# Designing an antibody Fv against a Ribonuclease 3 domain

The target is the DRBM domain of Ribonuclease 3 from Ehrlichia chaffeensis: DAKTILQELVQGKRLPAPAYHTIDKSGPDHNPTFTVEVRIPSYQAIQATGHNKKLAEQKAASLMLNQIHN

The starting Fv is: VH: QVQLQQSGPRLVRPSQTLSLTCAISGDSISSSTGAWSWIRQSPSRGLEWLGRTYVQNGWWNDYAVSVKSRITVNPDTSRNQFTLQLNSVTPEDTALYYCAREIGDGDPIDGAFDYWGQGTLVTVSS VL: QSALTQPASVSGSPGQSITISCTGTSSGGGGNYLVSWYQQHPDKAPKVLLYEVSKRPSGVSSRFSGSKSGNTASLTISGLQAEDQADYHCSSLQSGGIVVFGGGTKLTVL

Predicted starting complex, target first:
């Protein structure tokens, strides 16, 4: 998955593991939308949303992989 | 019960470094469930978050834009404490300084400060 | 000066409900973020009342409730009591892990 691929990529670059944190939770309590941010030193932080934290993290990781490869 | 005990000088001269220490009891500085912040308060600026240190697959620091060039927050795991160093202070850095624990539901940097130190009034004056 | 705007003061009578707003700005990419509320009596450290908009820590009275709509979070205090007279602060977690506090609201109980 994207989080595992990202972690292996940054490890190969001798960078710290990516950090993820929740920066917003919105919508009704039974169906929330989470916004998560992923950070890697020297790269611009990337945000993504999902209906749970893990899904949002996977999307953020995927977007970060695109940033690093470009 | 978590307690945060602050120590450090109350008077600092302009251009010097302000250094404060926050000792933690009832929790561990190395806990991955929380983060450790410095916050100051002055009549002109209100509450200002300055920065934090925390563990998430290694140590991280985040700093407020306004002080980023002058601030360092360091953990000391052997003493279960963390420090604030603010370089090149001016009278505008005069404030009541607090350390605080950040707590979230599974995220260490949720931004909720549930335990605060007692506060240290630091005056920057010649 | 702050990215979070609070009214400078509000007042109410014992037994009434009051609401304090905390509005973020959209400039600089400010959306609604995780919001916390703090009560501060004179010469005391702030005490957290709510986190994640509406969650109440153990030991905080159910008279304190929170909500968010669009770019504005609200703290509601019901059954106002004299001891509620204090300063109230909101905070928000922003991009890059940055925390911002509102300017504070002085609540007077008349």
């Amino acid at each position: 998955d994207a989080k595992t691929i990202l972690q292996e990529l940054v490890q190969g670059k001798r960078l710290p593991a990516p950090a993820y944190h929740t920066i917003d939770k919105s919508g009704p309590d039974h169906n929330p939308t989470f916004t998560v941010e992923v950070r890697i030193p020297s790269y611009q932080a990337i945000q993504a949303t999902g209906h749970n934290k893990k899904l949002a993290e996977q999307k953020a990781a995927s977007l970060m992989l695109n940033q690093i490869h470009n | 019960q978590v307690q945060l005990q602050q120590s450090g000088p109350r008077l600092v001269r302009p251009s010097q470094t302000l250094s404060l220490t926050c000792a933690i009891s009832g929790d561990s500085i190395s806990s991955s469930t929380g983060a450790w912040s410095w916050i100051r308060q002055s009549p002109s600026r209100g509450l200002e978050w300055l920065g934090r240190t925390y563990v998430q697959n290694g140590w991280w620091n985040d700093y407020a834009v306004s002080v980023k060039s002058r601030i360092t927050v360091n953990p000391d795991t052997s003493r279960n404490q963390f420090t604030l160093q603010l370089n090149s202070v001016t009278p505008e850095d005069t404030a009541l300084y607090y350390c605080a624990r950040e707590i979230g539901d599974g995220d260490p940097i949720d931004g909720a400060f549930d335990y605060w130190g007692q506060g240290t009034l630091v005056t920057v004056s010649s | 000066q702050s990215a979070l705007t609070q009214p400078a003061s509000v007042s109410g009578s014992p037994g009434q409900s009051i609401t304090i707003s905390c509005t973020g700005t959209s400039s600089g990419g400010g959306g609604n973020y995780l919001v916390s509320w703090y009560q501060q009596h004179p010469d005391k450290a702030p005490k957290v009342l709510l986190y994640e908009v509406s969650k109440r820590p153990s030991g905080v009275s159910s008279r304190f409730s929170g909500s968010k709509s669009g770019n504005t979070a609200s703290l509601t205090i019901s059954g106002l009591q004299a001891e509620d007279q204090a300063d109230y602060h909101c905070s928000s977690l922003q991009s890059g892990g940055i925390v911002v506090f509102g300017g504070g609201t002085k609540l007077t109980v008349l």

Binder residues carry H: (heavy) or L: (light), target residues have no prefix, and numbering is sequential along each chain. The site centers on target strand Ala19 to Lys25, with Glu37 and Arg39 nearby. The heavy chain meets Ala19, His21 and Arg39, while the light chain covers Ile23, Asp24 and Glu37.

However plausible, all structures and binding effects here are computed, not measured. Each mutant is built on the best design so far, called the reference, and compared with it.

## CDR-L1 and the surrounding loops

Problem: L:Leu34 lies against Thr22, Ile23 and Asp24, sharing a backbone hydrogen bond with Ile23. What does L:Leu34Ser do?

Solution: Predicted binding is far weaker, and no reliable pose emerges. Serine probably offers too little nonpolar surface to cover the strand.

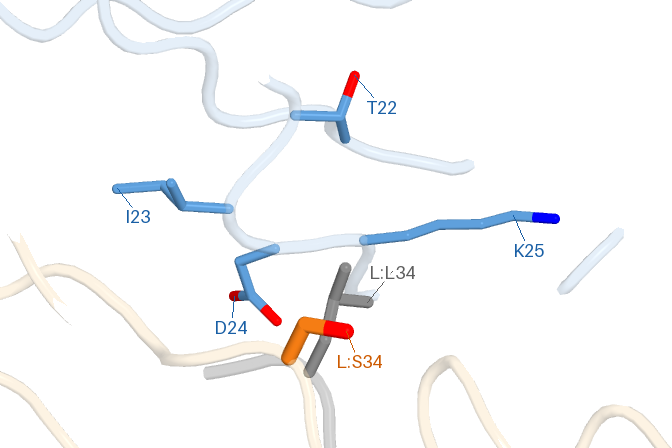
L:Leu34Ser beside Thr22 to Lys25, with the old side chain gray, the new one orange and target residues blue. Dashes in these pictures mark polar contacts in a single prediction; the text follows the consensus of the predictions, so the two can differ.

Problem: H:Ile109 touches His21, and L:Ser95 hydrogen-bonds to Glu37 and Gln47. How do H:Ile109Gly, L:Leu34Val and L:Ser95Arg fare together?

Solution: The mutant scores far below the reference and cannot be placed confidently. Two smaller side chains may sacrifice packing, but no edit is isolated.

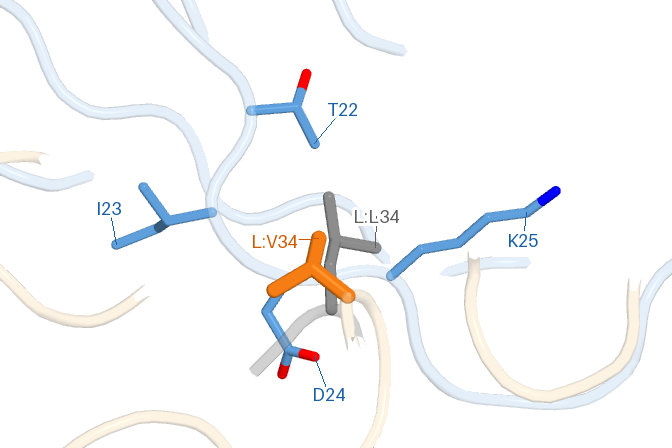
L:Leu34Val laid onto the earlier pose, beside Thr22 to Lys25.

Problem: H:Tyr54 hydrogen-bonds to Arg39, and the H:Asp105 backbone to Lys53. What follows from H:Tyr54Asn, H:Asp105Leu and L:Ser95Tyr?

Solution: The set is computed to be highly unfavorable. Its contacts are uncertain, though asparagine may fall short of Arg39 and tyrosine may crowd Glu37.

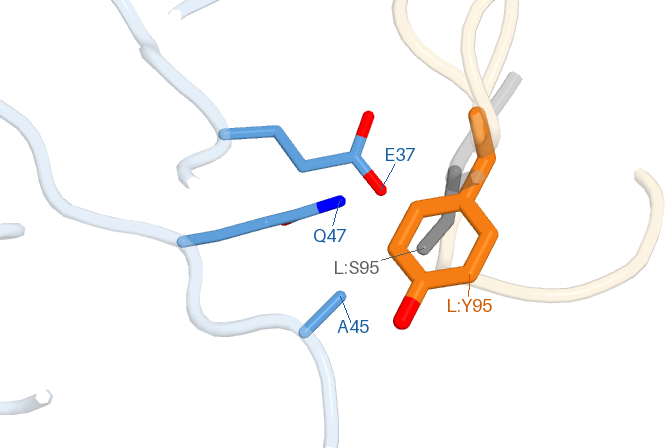
L:Ser95Tyr with Glu37, Ala45 and Gln47.

Problem: What if L:Ser95Tyr instead accompanies H:Tyr54Ala and L:Leu34His, at the Arg39 and Ile23 contacts?

Solution: This mutant greatly underperforms in silico, without a dependable pose. Alanine cannot supply tyrosine's hydrogen bond, although any of these edits could contribute.

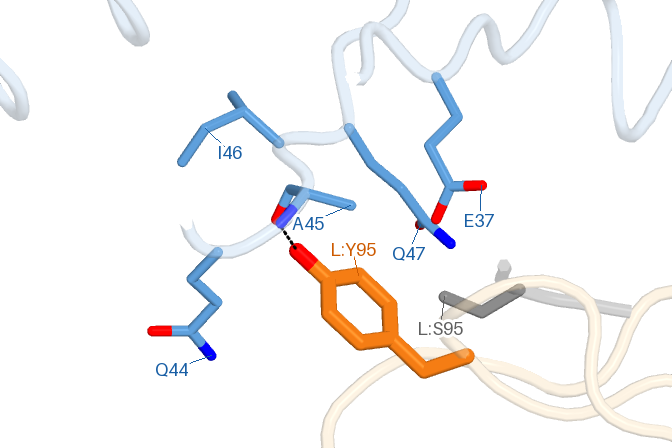
L:Ser95Tyr with Glu37 and Gln44 to Gln47.

## The heavy-chain loops and CDR-L3

Problem: H:Asn57 rests on Ala17. What happens when H:Asn57Asp joins H:Asp105Ser, at the Lys53 contact?

Solution: Predicted binding is weaker, and the pose is unresolved. Adding a negative charge near Ala17 or removing one near Lys53 might be responsible.

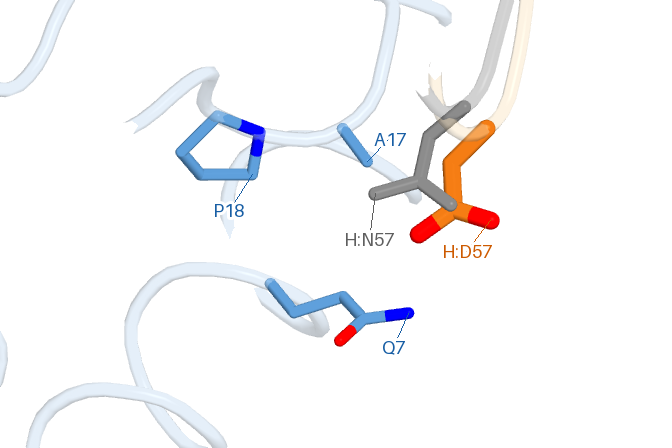
H:Asn57Asp with Gln7, Ala17 and Pro18.

Problem: H:Asp107 touches His21 and hydrogen-bonds to the Thr22 backbone, while L:Gly97 grazes Glu37 and Arg39. How do H:Asp107Lys, L:Leu34Met and L:Gly97Ser perform?

Solution: They are predicted to destabilize the complex greatly. No trustworthy pose shows why, but lysine reverses the charge and cannot accept a hydrogen bond as aspartate does.

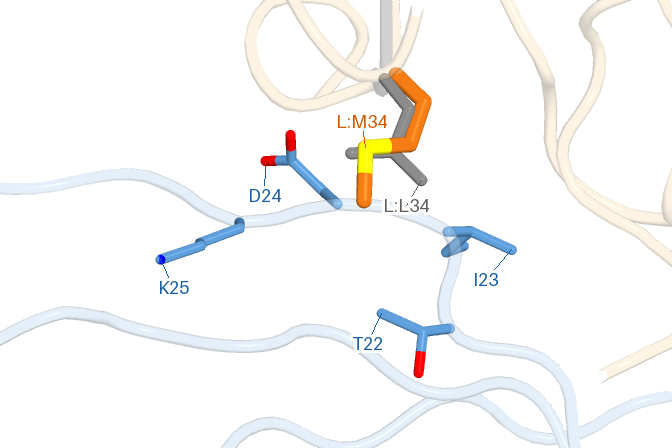
L:Leu34Met beside Thr22 to Lys25.

Problem: L:Val99 has no consistent target contact. What is the effect of L:Val99Trp?

Solution: It scores far below the reference, with no settled pose. Direct contacts do not explain this; the bulky ring may disturb the binder's own packing.

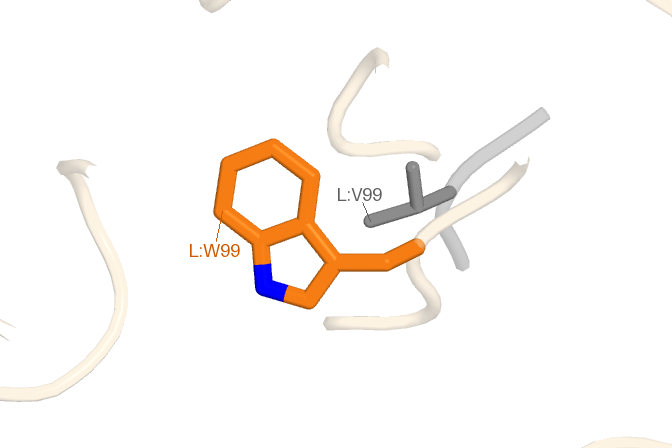
L:Val99Trp, with no target residue close enough to draw.

Problem: The L:Gly96 backbone hydrogen-bonds to Glu37 and Arg39. What comes of L:Gly96Ala together with H:Asp107His, at the His21 contact?

Solution: The pair is computed to be favorable and becomes the reference. L:Ala96 keeps the backbone bonds, whereas H:His107 only brushes Tyr20 and Glu57. H:Asp110 gains a hydrogen bond to Thr22 and a salt bridge with Lys53, and the L:Tyr33 backbone bonds to Asp24. Alanine may stiffen its loop, but neither edit can be credited alone.

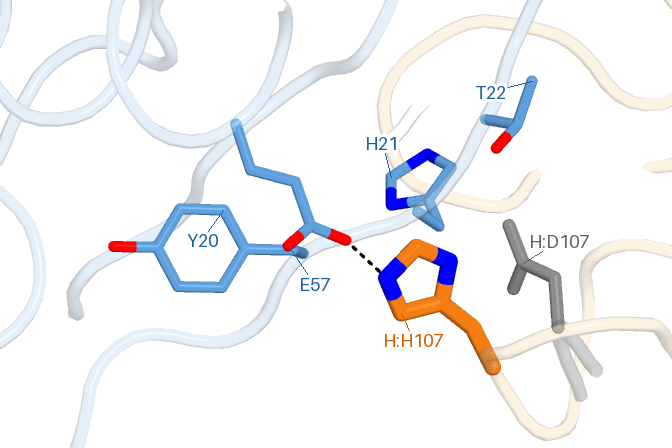
H:Asp107His with Tyr20, His21, Thr22 and Glu57.

Problem: H:Ile29, in CDR-H1, makes no lasting contact with the target. How does H:Ile29Val compare?

Solution: Predicted binding is about unchanged, so the reference stays. Valine also lacks steady contact, yet the pose shifts. H:Asp110 trades Thr22 and Lys53 for His21, L:Tyr33 gains packing and L:Asn32 loses some, changes that perhaps cancel out.

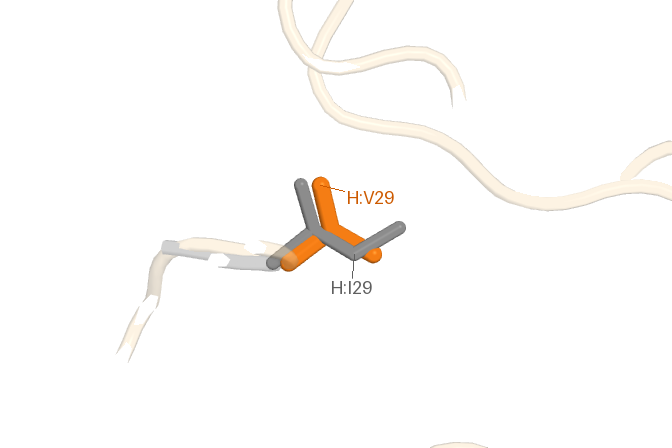
H:Ile29Val, with the old binder laid onto the new pose and no target residue close enough to draw.

## Along the strand from His21 to Lys25

Problem: H:Asp110 bonds to Thr22 and Lys53, L:Leu34 covers Thr22 to Lys25, and L:Gly97 skims His21, Glu37 and Arg39. What do H:Asp110Pro, L:Leu34Val and L:Gly97Phe do?

Solution: Predicted binding is much weaker, and the placement is uncertain. Proline cannot keep the salt bridge, and the other edits may spoil the fit.

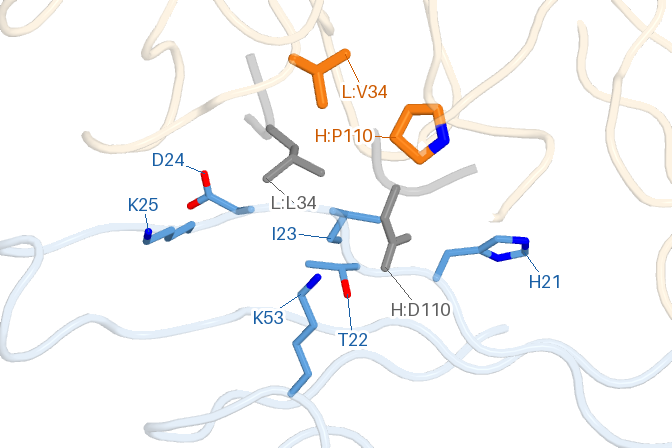
L:Leu34Val and H:Asp110Pro with His21 to Lys25 and Lys53.

Problem: H:Ile109 sits against His21. What results from H:Ile109Val alone?

Solution: The edit is computed to be strongly unfavorable and yields no clear pose. Possibly this loop cannot spare any packing on His21.

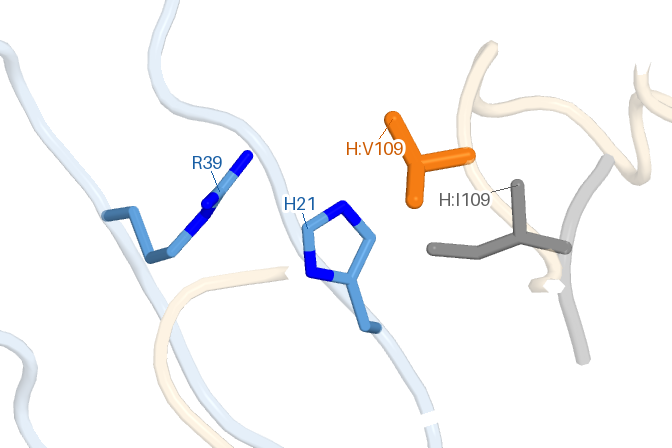
H:Ile109Val with His21 and Arg39.

Problem: What if H:Ile109Val comes with L:Leu34Phe, replacing the leucine over Thr22 to Lys25?

Solution: The mutant scores far below the reference, its contacts undetermined. Phenylalanine apparently cannot offset the valine in this background.

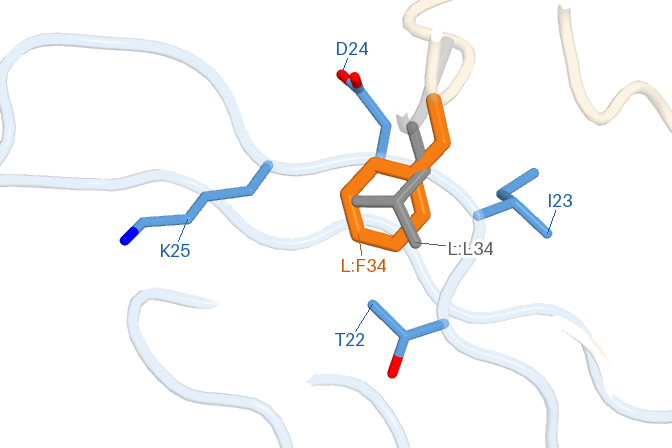
L:Leu34Phe beside Thr22 to Lys25.

Problem: H:His107 has only glancing contact with Tyr20 and Glu57. How does the reversion H:His107Asp fare alongside H:Ile29Val and L:Leu34Phe?

Solution: The combination far outperforms the reference in silico, and all three edits carry forward. In a shifted pose, H:Asp107 hydrogen-bonds to His21 and the Thr22 backbone. L:Phe34 covers Thr22 to Lys25 and pairs backbones with Ile23. H:Gln56 bonds to His21 and H:Asn57 to the Pro18 backbone. Gripping the strand at several points plausibly outweighs losing the H:Asp110 bonds and bringing H:Arg52 near the like-charged Arg39.

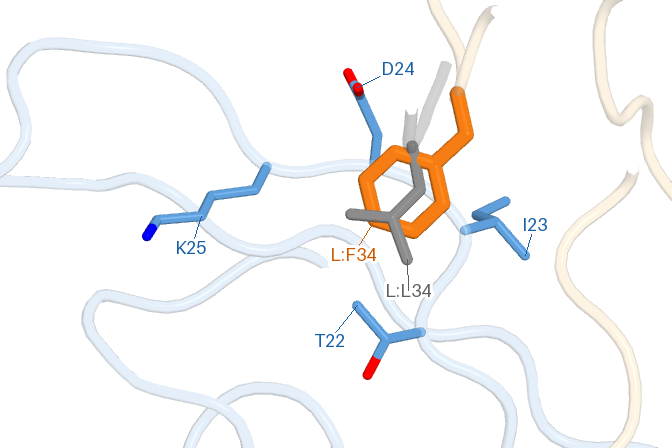
L:Leu34Phe with Thr22, Ile23, Asp24 and Lys25.

Problem: L:Phe34 now spans Thr22 to Lys25. What does L:Phe34Leu change?

Solution: It is predicted to destabilize the complex substantially. Leucine touches only Ile23, without the backbone bond, and H:Pro108 leaves His21. This isolates the contribution of phenylalanine, whose broad ring probably steadies this pose.

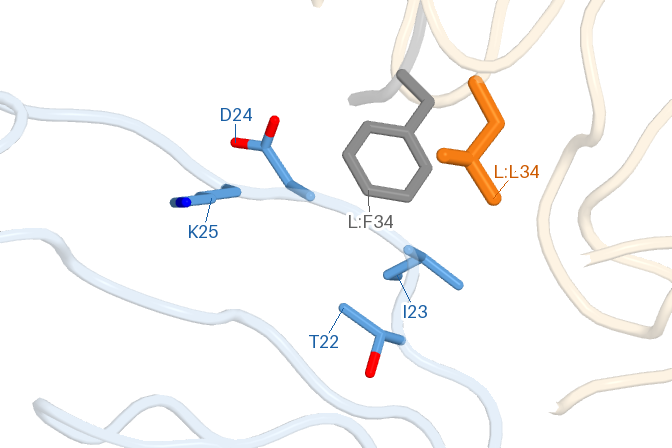
L:Phe34Leu beside Thr22 to Lys25.

Problem: H:Ile109 still contacts His21. What does H:Ile109Val do in the present reference?

Solution: Predicted binding is stronger, and this mutant becomes the reference. Valine stays on His21, while the bonds from H:Asn57 to Pro18 and L:Ser95 to Glu37 disappear, so contacts do not explain the gain. Only H:Val29 and H:Asp107 distinguish this mutant from the earlier valine and phenylalanine pair. Perhaps aspartate's hold on His21 makes the shorter side chain acceptable.

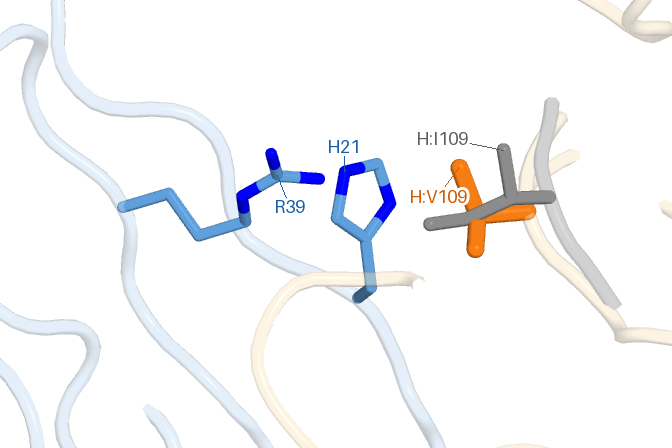
H:Ile109Val beside His21 and Arg39.

## Around Ala19 and Ile23

Problem: H:Gln56 rests on Ala19, and L:Leu93 on Ile23. How do H:Gln56Arg and L:Leu93Ile compare?

Solution: They score far below the reference. Both contacts persist, H:Arg56 bonds to the Tyr20 backbone, and the light chain gains bonds to Gln47 and Glu37, but H:Pro108 loses His21. That loss or the added positive charge may matter, though the contacts offer no clear explanation.

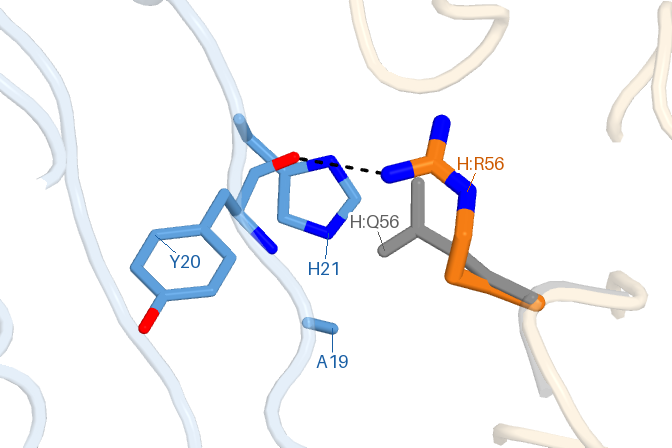
H:Gln56Arg with Ala19, Tyr20 and His21.

## The whole interface

The best design carries H:Ile29Val, H:Ile109Val, L:Leu34Phe and L:Gly96Ala. It scores far above the start, with a confidently predicted interface.

Its sequence is: VH: QVQLQQSGPRLVRPSQTLSLTCAISGDSVSSSTGAWSWIRQSPSRGLEWLGRTYVQNGWWNDYAVSVKSRITVNPDTSRNQFTLQLNSVTPEDTALYYCAREIGDGDPVDGAFDYWGQGTLVTVSS VL: QSALTQPASVSGSPGQSITISCTGTSSGGGGNYFVSWYQQHPDKAPKVLLYEVSKRPSGVSSRFSGSKSGNTASLTISGLQAEDQADYHCSSLQSAGIVVFGGGTKLTVL

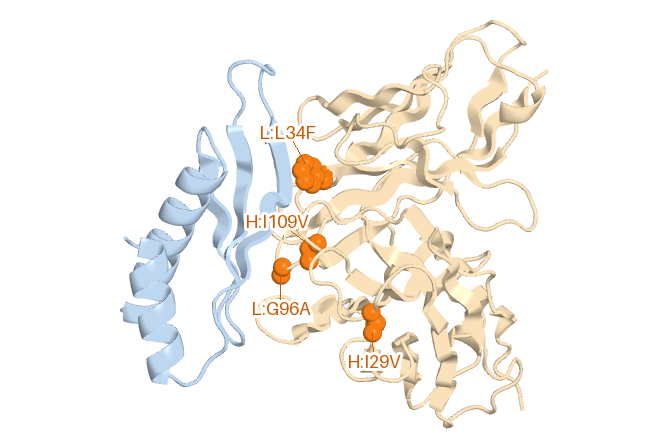
The final complex, with the target pale blue, the binder pale orange and side chains that differ from the start as orange spheres.

The predictions favor a binder that grips the target strand with both chains. Over Thr22 to Lys25, they prefer the aromatic L:Phe34, with its backbone bond to Ile23, supported by L:Tyr33, L:Leu93 and a salt bridge from L:Lys68 to Asp24. At His21, they favor hydrogen bonds from H:Asp107 and H:Tyr54, plus compact nonpolar packing from H:Pro108 and H:Val109. Arg39 is met by the aromatic H:Tyr54 and H:Trp60 and the acidic H:Asp62, while the small L:Ala96 offers its backbone to Glu37.

The predictions disfavor serine or a return to leucine at L:34, tryptophan at L:99, and valine at H:109 in designs carrying H:His107. Large residues at L:95, small ones at H:54, and positive charges at H:56 or H:107 are also suspect, although these appear only alongside other edits.